# Designing a minibinder for a PadR-family regulator

The target is a PadR-family transcriptional regulator from Crocosphaera watsonii, possibly just one domain of it. The site spans its N-terminal strands and several helices.

Target sequence: MLNSEIILQKGRPNKKLYSITEEGKMELQEWMNQKSEPAVMREDLLVKVRAGGLVNPDIIVQELTHRRQVHKENLTRYQQKEKDYLKKIDSLTPSDYCLYLTLKRGIGFQNQWIEWCDEALEYFNGLKP

The starting binder has 63 residues and three helices: NEEEEKKKVKKAVEKVKDKVVEKGKSSLSSDEKKLLYLIMVIILNGDDPDENFFLIEFYVQQM

Backbone model:
Amino acid sequence: MLNSEIILQKGRPNKKLYSITEEGKMELQEWMNQKSEPAVMREDLLVKVRAGGLVNPDIIVQELTHRRQVHKENLTRYQQKEKDYLKKIDSLTPSDYCLYLTLKRGIGFQNQWIEWCDEALEYFNGLKP
Amino acid sequence: NEEEEKKKVKKAVEKVKDKVVEKGKSSLSSDEKKLLYLIMVIILNGDDPDENFFLIEFYVQQM
């Protein structure tokens, strides 16, 4: 799969260089030919929201607020990286554009969570006296 | 902080690379094999690992 080589460096920690074996290239190609299924989502927050009618709404609001902040921080980091791609959008190689497509999916993921959190927060905040 | 999170991600990547070199692919869990495929794609593209950090982080966080 991989080979490693240790490079001795004066005054610095040793460096490992990795390379792909021919077996590794064949394994990757075989895997690329297989269809990947969507990931199975196991999300505690959905279970907690489903139980929201059984608990003090403040508990759910606190959890949703925390989760929203996590996704907002991720979104900010991803959007900053997107700016780098947008500056060079017309000159991206196909390989770079493929990586950019994965970033766009990540941005969409964070936005989708934030939007859902905001909708849920609106509901649960409306239940408070 | 961001620096500590980067160290955790890099450590996870090095662990998978070392495991497959030392013990072969059968030593890897299903999630570790998926991370290995990403590592191989990065190597084949000749990429700077920092360019792929977001995707690496995404995979490591799901393990």

All structures and binding effects here are computed, so they are presumably reasonable guesses rather than measurements. Each mutant is built on, and compared with, the best design so far, called the incumbent. Residues belong to the binder unless marked as the target's.

## The patch around target Met1

Problem: Glu14 hydrogen-bonds to target Tyr18, Val20 touches target Met1 and Leu2, and Met40 meets target Met1, Ile20, Gly24 and Leu28. True or false: with Glu14→Ile/Val20→Leu/Met40→Phe, predicted binding no longer matches the incumbent's.

Solution: False; it is about as good, and the incumbent stays. Ile14 loses the hydrogen bond and Leu20 keeps only target Leu2, but Phe40 retains methionine's partners, suggesting room for a ring.

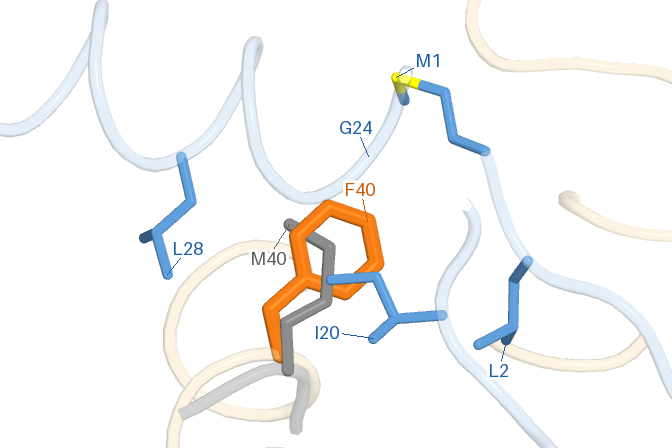
Met40→Phe beside target Met1, Ile20 and Leu28, with the old side chain gray, the new one orange and target residues blue. Each close-up shows one of several predicted models, with close polar atoms joined by dashes; the description keeps to bonds found in a majority of the models.

Problem: Besides Met40, consider loop residues Glu51, which grazes target Lys81, Tyr85 and Leu99, and Asn52, which touches that leucine. True or false: Met40→Tyr/Glu51→Trp/Asn52→Ser is predicted to bind less tightly.

Solution: False; roughly equal, so nothing is kept. Tyr40 hydrogen-bonds to target Glu27 and Met1's backbone, and Trp51 covers target Tyr85, Asp96 and Leu99. Ser52 disengages and Tyr37 loses its hydrogen bond, perhaps offsetting these gains.

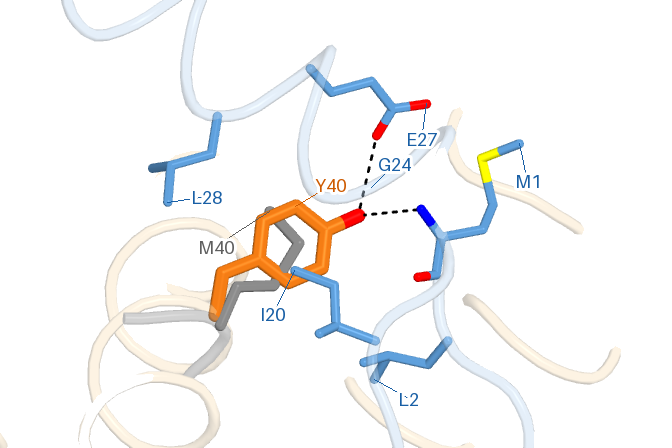
Met40→Tyr beside target Met1, Ile20, Glu27 and Leu28.

## Charged side chains along the interface

Problem: Asp50 has no lasting contact, Glu51 only light ones, and Glu57 salt-bridges target Arg77. Does Asp50→Tyr/Glu51→Asp/Glu57→Gln leave predicted binding intact?

Solution: Yes, essentially untouched; the incumbent stays. Tyr50 brushes target Lys81, Asp51 salt-bridges it, and neutral Gln57 gives up its bridge. One charge pair may replace another.

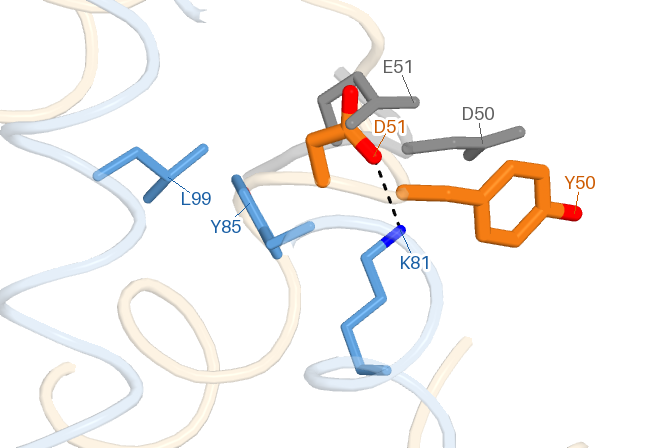
Glu51→Asp and Asp50→Tyr near target Lys81, Tyr85 and Leu99.

Problem: Lys17 lies against target Leu2 and Tyr18, while Lys25 touches target Met1 and salt-bridges target Glu27. True or false: with Lys17→Gly/Lys25→Glu/Glu51→Asp, modelled binding falls behind.

Solution: False; it holds about level, and the incumbent remains. Gly17 keeps faint contacts and Glu25 faces a like charge. New salt bridges, from Asp51 to target Lys81 and Lys33 to target Glu27, may compensate.

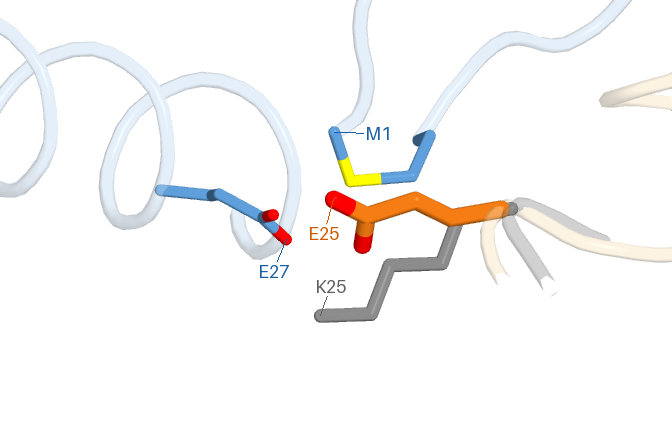
Lys25→Glu beside target Met1 and Glu27.

Problem: On helix 3, Leu55 touches target Thr102 and Glu57 pairs with target Arg77. True or false: Leu55→Trp/Glu57→Pro is expected to bind less tightly.

Solution: False; about equally, so neither swap is kept. Trp55 reaches target Leu99 and hydrogen-bonds to target Thr102, possibly balancing the salt bridge that Pro57 cannot make.

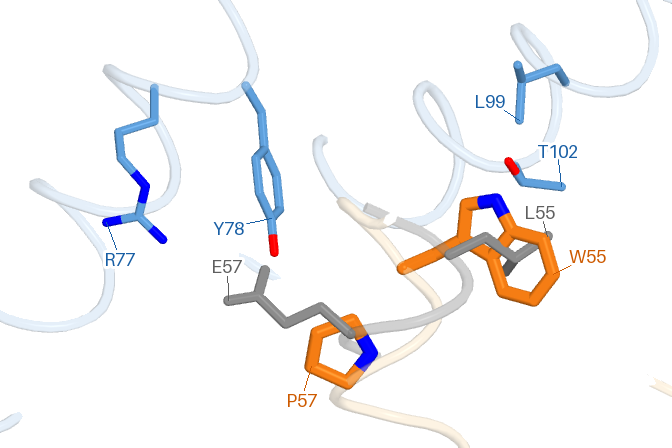
Leu55→Trp and Glu57→Pro near target Arg77, Leu99 and Thr102.

Problem: Lys17 leans on target Leu2 and Tyr18, and Asp47 makes no lasting contact. Does Lys17→Ala/Asp47→Thr preserve predicted binding?

Solution: Yes, and improves it, making this the incumbent. Ala17 still touches target Tyr18, Thr47 stays free, and Glu14 loses its hydrogen bond. The contacts do not explain the gain, though alanine generally suits helices.

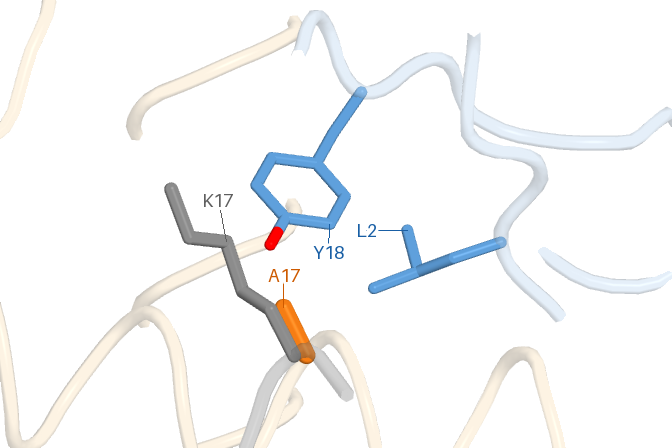
Lys17→Ala beside target Leu2 and Tyr18.

## Helix 2 and its neighbors

Problem: Tyr37 hydrogen-bonds to target Glu27 and rests against target Leu28 and Trp31. Asn52 grazes target Leu99, and Glu57 pairs with target Arg77. True or false: with Tyr37→Met/Asn52→Tyr/Glu57→Ser, computed binding falls short.

Solution: True, it binds less well. Tyr52 settles against target Leu99, but Met37 loses target Glu27 and Ser57 loses the salt bridge. Since earlier mutants tolerate losing that bridge, position 37 is the likelier cause.

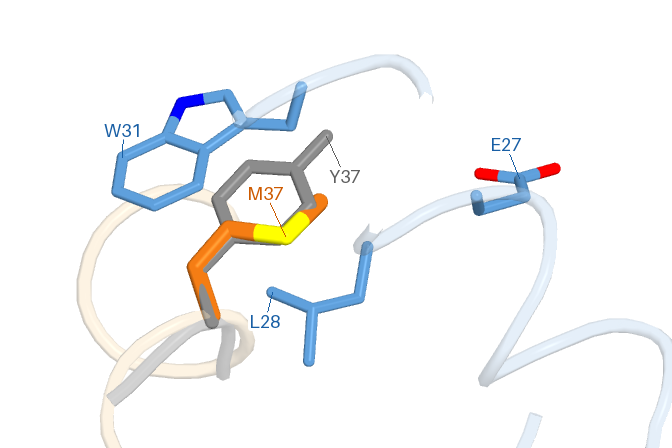
Tyr37→Met beside target Glu27, Leu28 and Trp31.

Problem: Asn45 hydrogen-bonds to target Ser95, and Glu51 skims target Leu99. True or false: Asn45→Gln/Glu51→Leu is predicted to bind less tightly.

Solution: True. Gln45 keeps the bond and Leu51 meets target Leu99 more fully, yet Ile43 leaves target Ile20. The longer amide may nudge helix 2, though the contacts settle little.

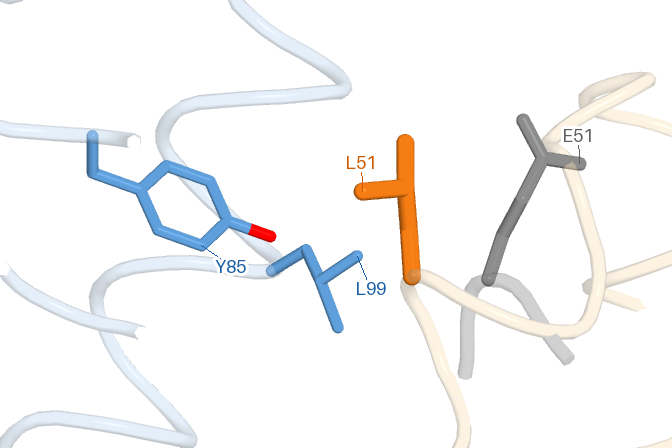
Glu51→Leu near target Tyr85 and Leu99.

Problem: Asp18 salt-bridges target Lys16 and hydrogen-bonds to target Tyr18, while Leu36 touches target Leu2. Does Asp18→Ser/Leu36→Gly leave modelled binding intact?

Solution: No, it impairs it severely. Ser18 only brushes its partners, Gly36 has none, and Tyr37 loses its hydrogen bond. Both the missing charge and a helix loosened by glycine could contribute.

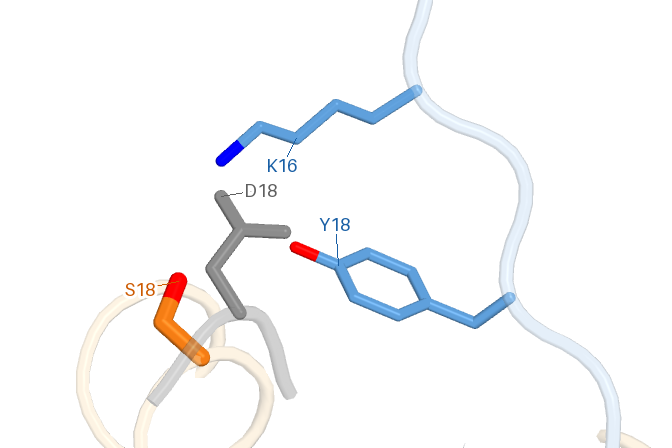
Asp18→Ser beside target Lys16 and Tyr18.

Problem: Ile39 grazes target Leu2, and Met40 sits among target Met1, Ile20, Gly24 and Leu28. True or false: with Ile39→Leu/Met40→Lys, predicted binding no longer keeps pace.

Solution: True, by a wide margin. Leu39 disengages and Tyr37 loses target Glu27. Lys40 hydrogen-bonds to target Gly24's backbone but leaves target Met1. A patch that tolerates uncharged rings probably resists burying a charge.

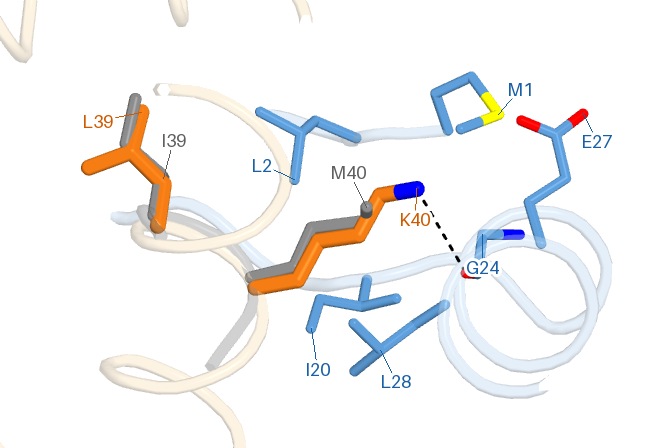
Met40→Lys and Ile39→Leu near target Met1, Leu2, Ile20 and Gly24.

Problem: Val20 touches target Met1 and Leu2, Leu44 covers target Ile20, and Glu51 skims target Leu99. True or false: Val20→Leu/Leu44→Glu/Glu51→Asp is expected to bind less tightly.

Solution: True. Asp51 salt-bridges target Lys81, but Leu20 and Glu44 make only faint contacts, and Val21 leaves the target's first strand. Leu20 and Asp51 each appear in earlier ties, so suspicion falls on placing glutamate beside a nonpolar surface.

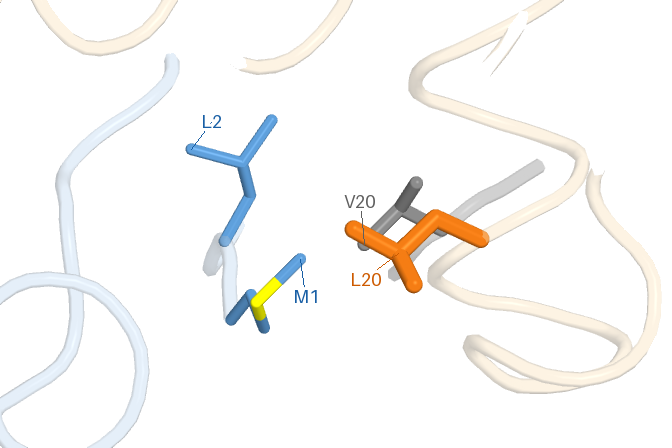
Val20→Leu beside target Met1 and Leu2.

Problem: Ala17 touches target Tyr18, and Leu36 touches target Leu2. Does Ala17→Gly/Leu36→Trp preserve computed binding?

Solution: No, it weakens it. Gly17 makes only glancing contact. Trp36 adds target Met1, but Met40 loses it, and Tyr37 slips against target Glu27 and Leu28. The large ring may crowd its neighbors.

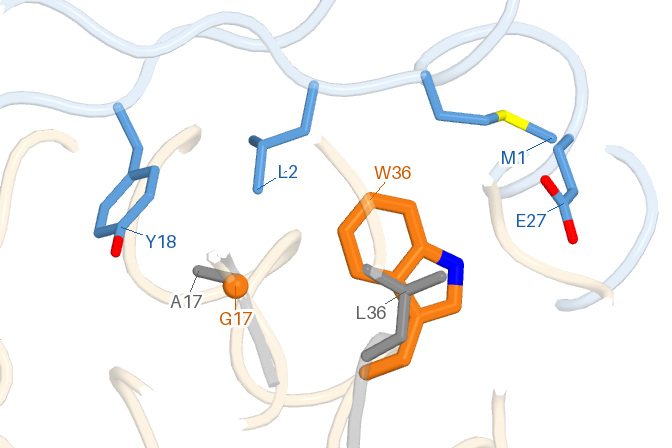
Leu36→Trp and Ala17→Gly near target Met1, Leu2 and Tyr18.

## Aromatic contacts and the loops

Problem: Tyr37 hydrogen-bonds to target Glu27, and Leu55 lies against target Leu99 and Thr102. True or false: with Tyr37→Phe/Leu55→Ala, predicted binding drops below the incumbent's.

Solution: True. Phe37 keeps the ring contacts but lacks the bonding hydroxyl, while Ala55 hardly reaches its partners. Either loss could be responsible.

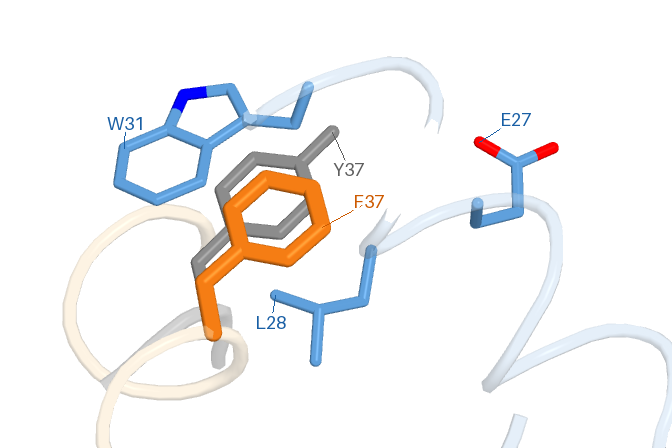
Tyr37→Phe beside target Glu27, Leu28 and Trp31.

Problem: Lys34 has no lasting contact, whereas Phe54 touches target Tyr78, Leu99, Thr102 and Leu103. True or false: Lys34→Arg/Phe54→Pro is predicted to bind less tightly.

Solution: False; it binds more tightly and becomes the incumbent. Arg34 stays free, and Pro54 keeps only target Tyr78 and Leu103. The contacts offer no explanation, but proline may stabilize the start of helix 3.

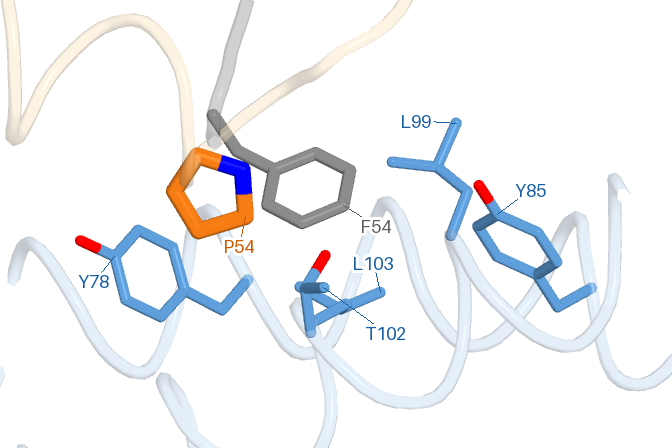
Phe54→Pro near target Tyr78, Leu99, Thr102 and Leu103.

Problem: Tyr37 spans target Glu27, Leu28 and Trp31, and Asn52 now touches target Leu99. Does Tyr37→Val/Asn52→Phe leave expected binding intact?

Solution: No, it falls sharply. Val37 reaches only target Trp31, and Phe52 leaves target Leu99 to graze target Lys81. Valine is probably too short to span this surface.

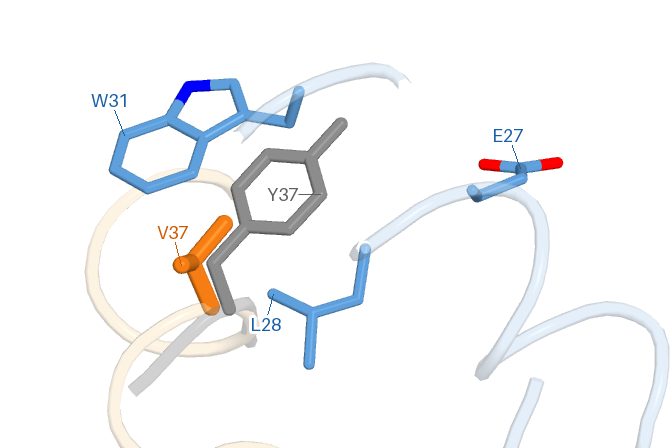
Tyr37→Val beside target Glu27, Leu28 and Trp31.

Problem: Ala17 touches target Tyr18, and Phe58 touches target Tyr78. True or false: with Ala17→Tyr/Phe58→Gln, modelled binding no longer matches the incumbent's.

Solution: True, it is far weaker. Gln58 keeps its partner, and Tyr17 spreads across the target's strands, hydrogen-bonding to the backbone of target Asn3 and Ser19. However, Asp18 and Ile43 lose their hold on target Tyr18, suggesting that the ring displaces more useful contacts.

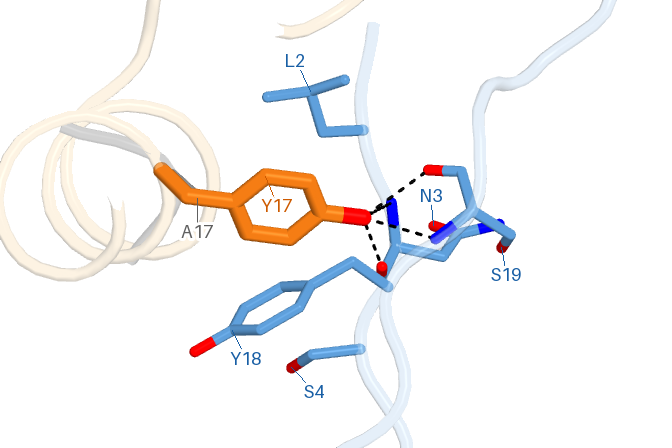
Ala17→Tyr beside target Leu2, Asn3, Tyr18 and Ser19.

Problem: Lys25 touches target Met1 and salt-bridges target Glu27, Pro49 has no lasting contact, and Phe58 touches target Tyr78. True or false: Lys25→Ile/Pro49→Ile/Phe58→Ser is predicted to bind less tightly.

Solution: False; it binds more tightly and becomes the incumbent. Ile25 keeps both partners without the bridge, while Ile49 and Ser58 stay clear of the target. The backbone at Asp50, Glu51 and Phe53 now hydrogen-bonds to target Lys81. Removing proline may let the loop reshape, though no swap is isolated.

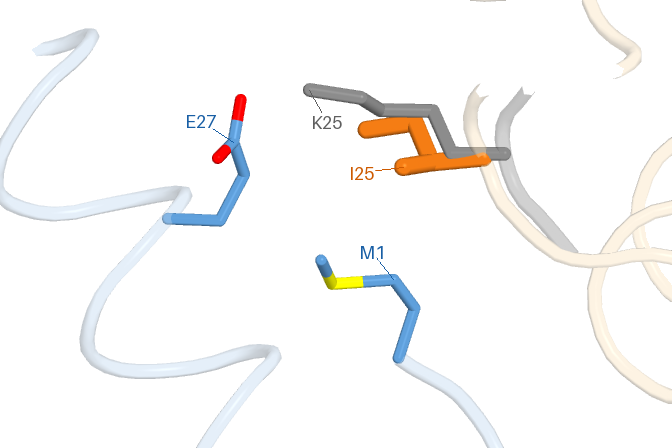
Lys25→Ile beside target Met1 and Glu27.

## What this target wants

The best design carries Lys17→Ala/Lys25→Ile/Lys34→Arg/Asp47→Thr/Pro49→Ile/Phe54→Pro/Phe58→Ser. It is predicted to bind far better than the start, with a confidently modelled interface.

Final sequence: NEEEEKKKVKKAVEKVADKVVEKGISSLSSDEKRLLYLIMVIILNGTDIDENFPLIESYVQQM

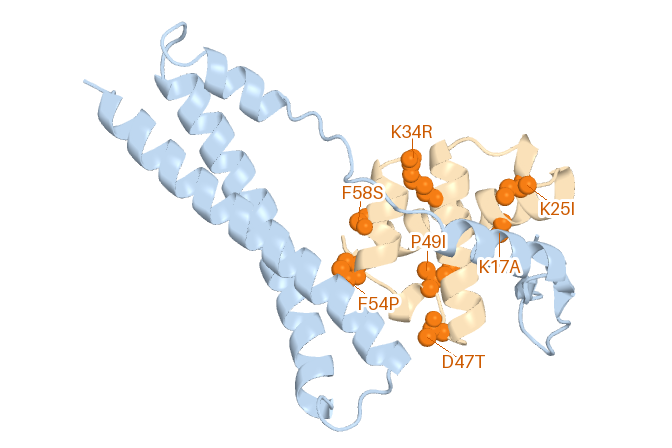
The final complex, with the target pale blue, the binder pale orange and side chains that differ from the start as orange spheres.

Because the swaps come in groups, preferences at single positions are inferences. On helix 1, the predictions favor a small residue at 17, aspartate at 18 for target Lys16 and Tyr18, and valines at 20 and 21 against the target's N-terminus.

On helix 2, they favor Tyr37, whose ring and hydroxyl serve target Glu27, Leu28 and Trp31, along with mid-sized nonpolar residues at 36 and 44. Position 40 suits methionine or an uncharged ring. Farther along, they favor a loop backbone offered to target Lys81, Pro54 against target Tyr78 and Leu103, and leucine or tryptophan at 55. The salt bridges at 25 and 57 appear dispensable.

The predictions argue against charge at 40 or 44, large rings at 17 or 36, glycine at 36, and replacing Asp18 or Tyr37. Extra contacts seem to offer little when they displace existing ones.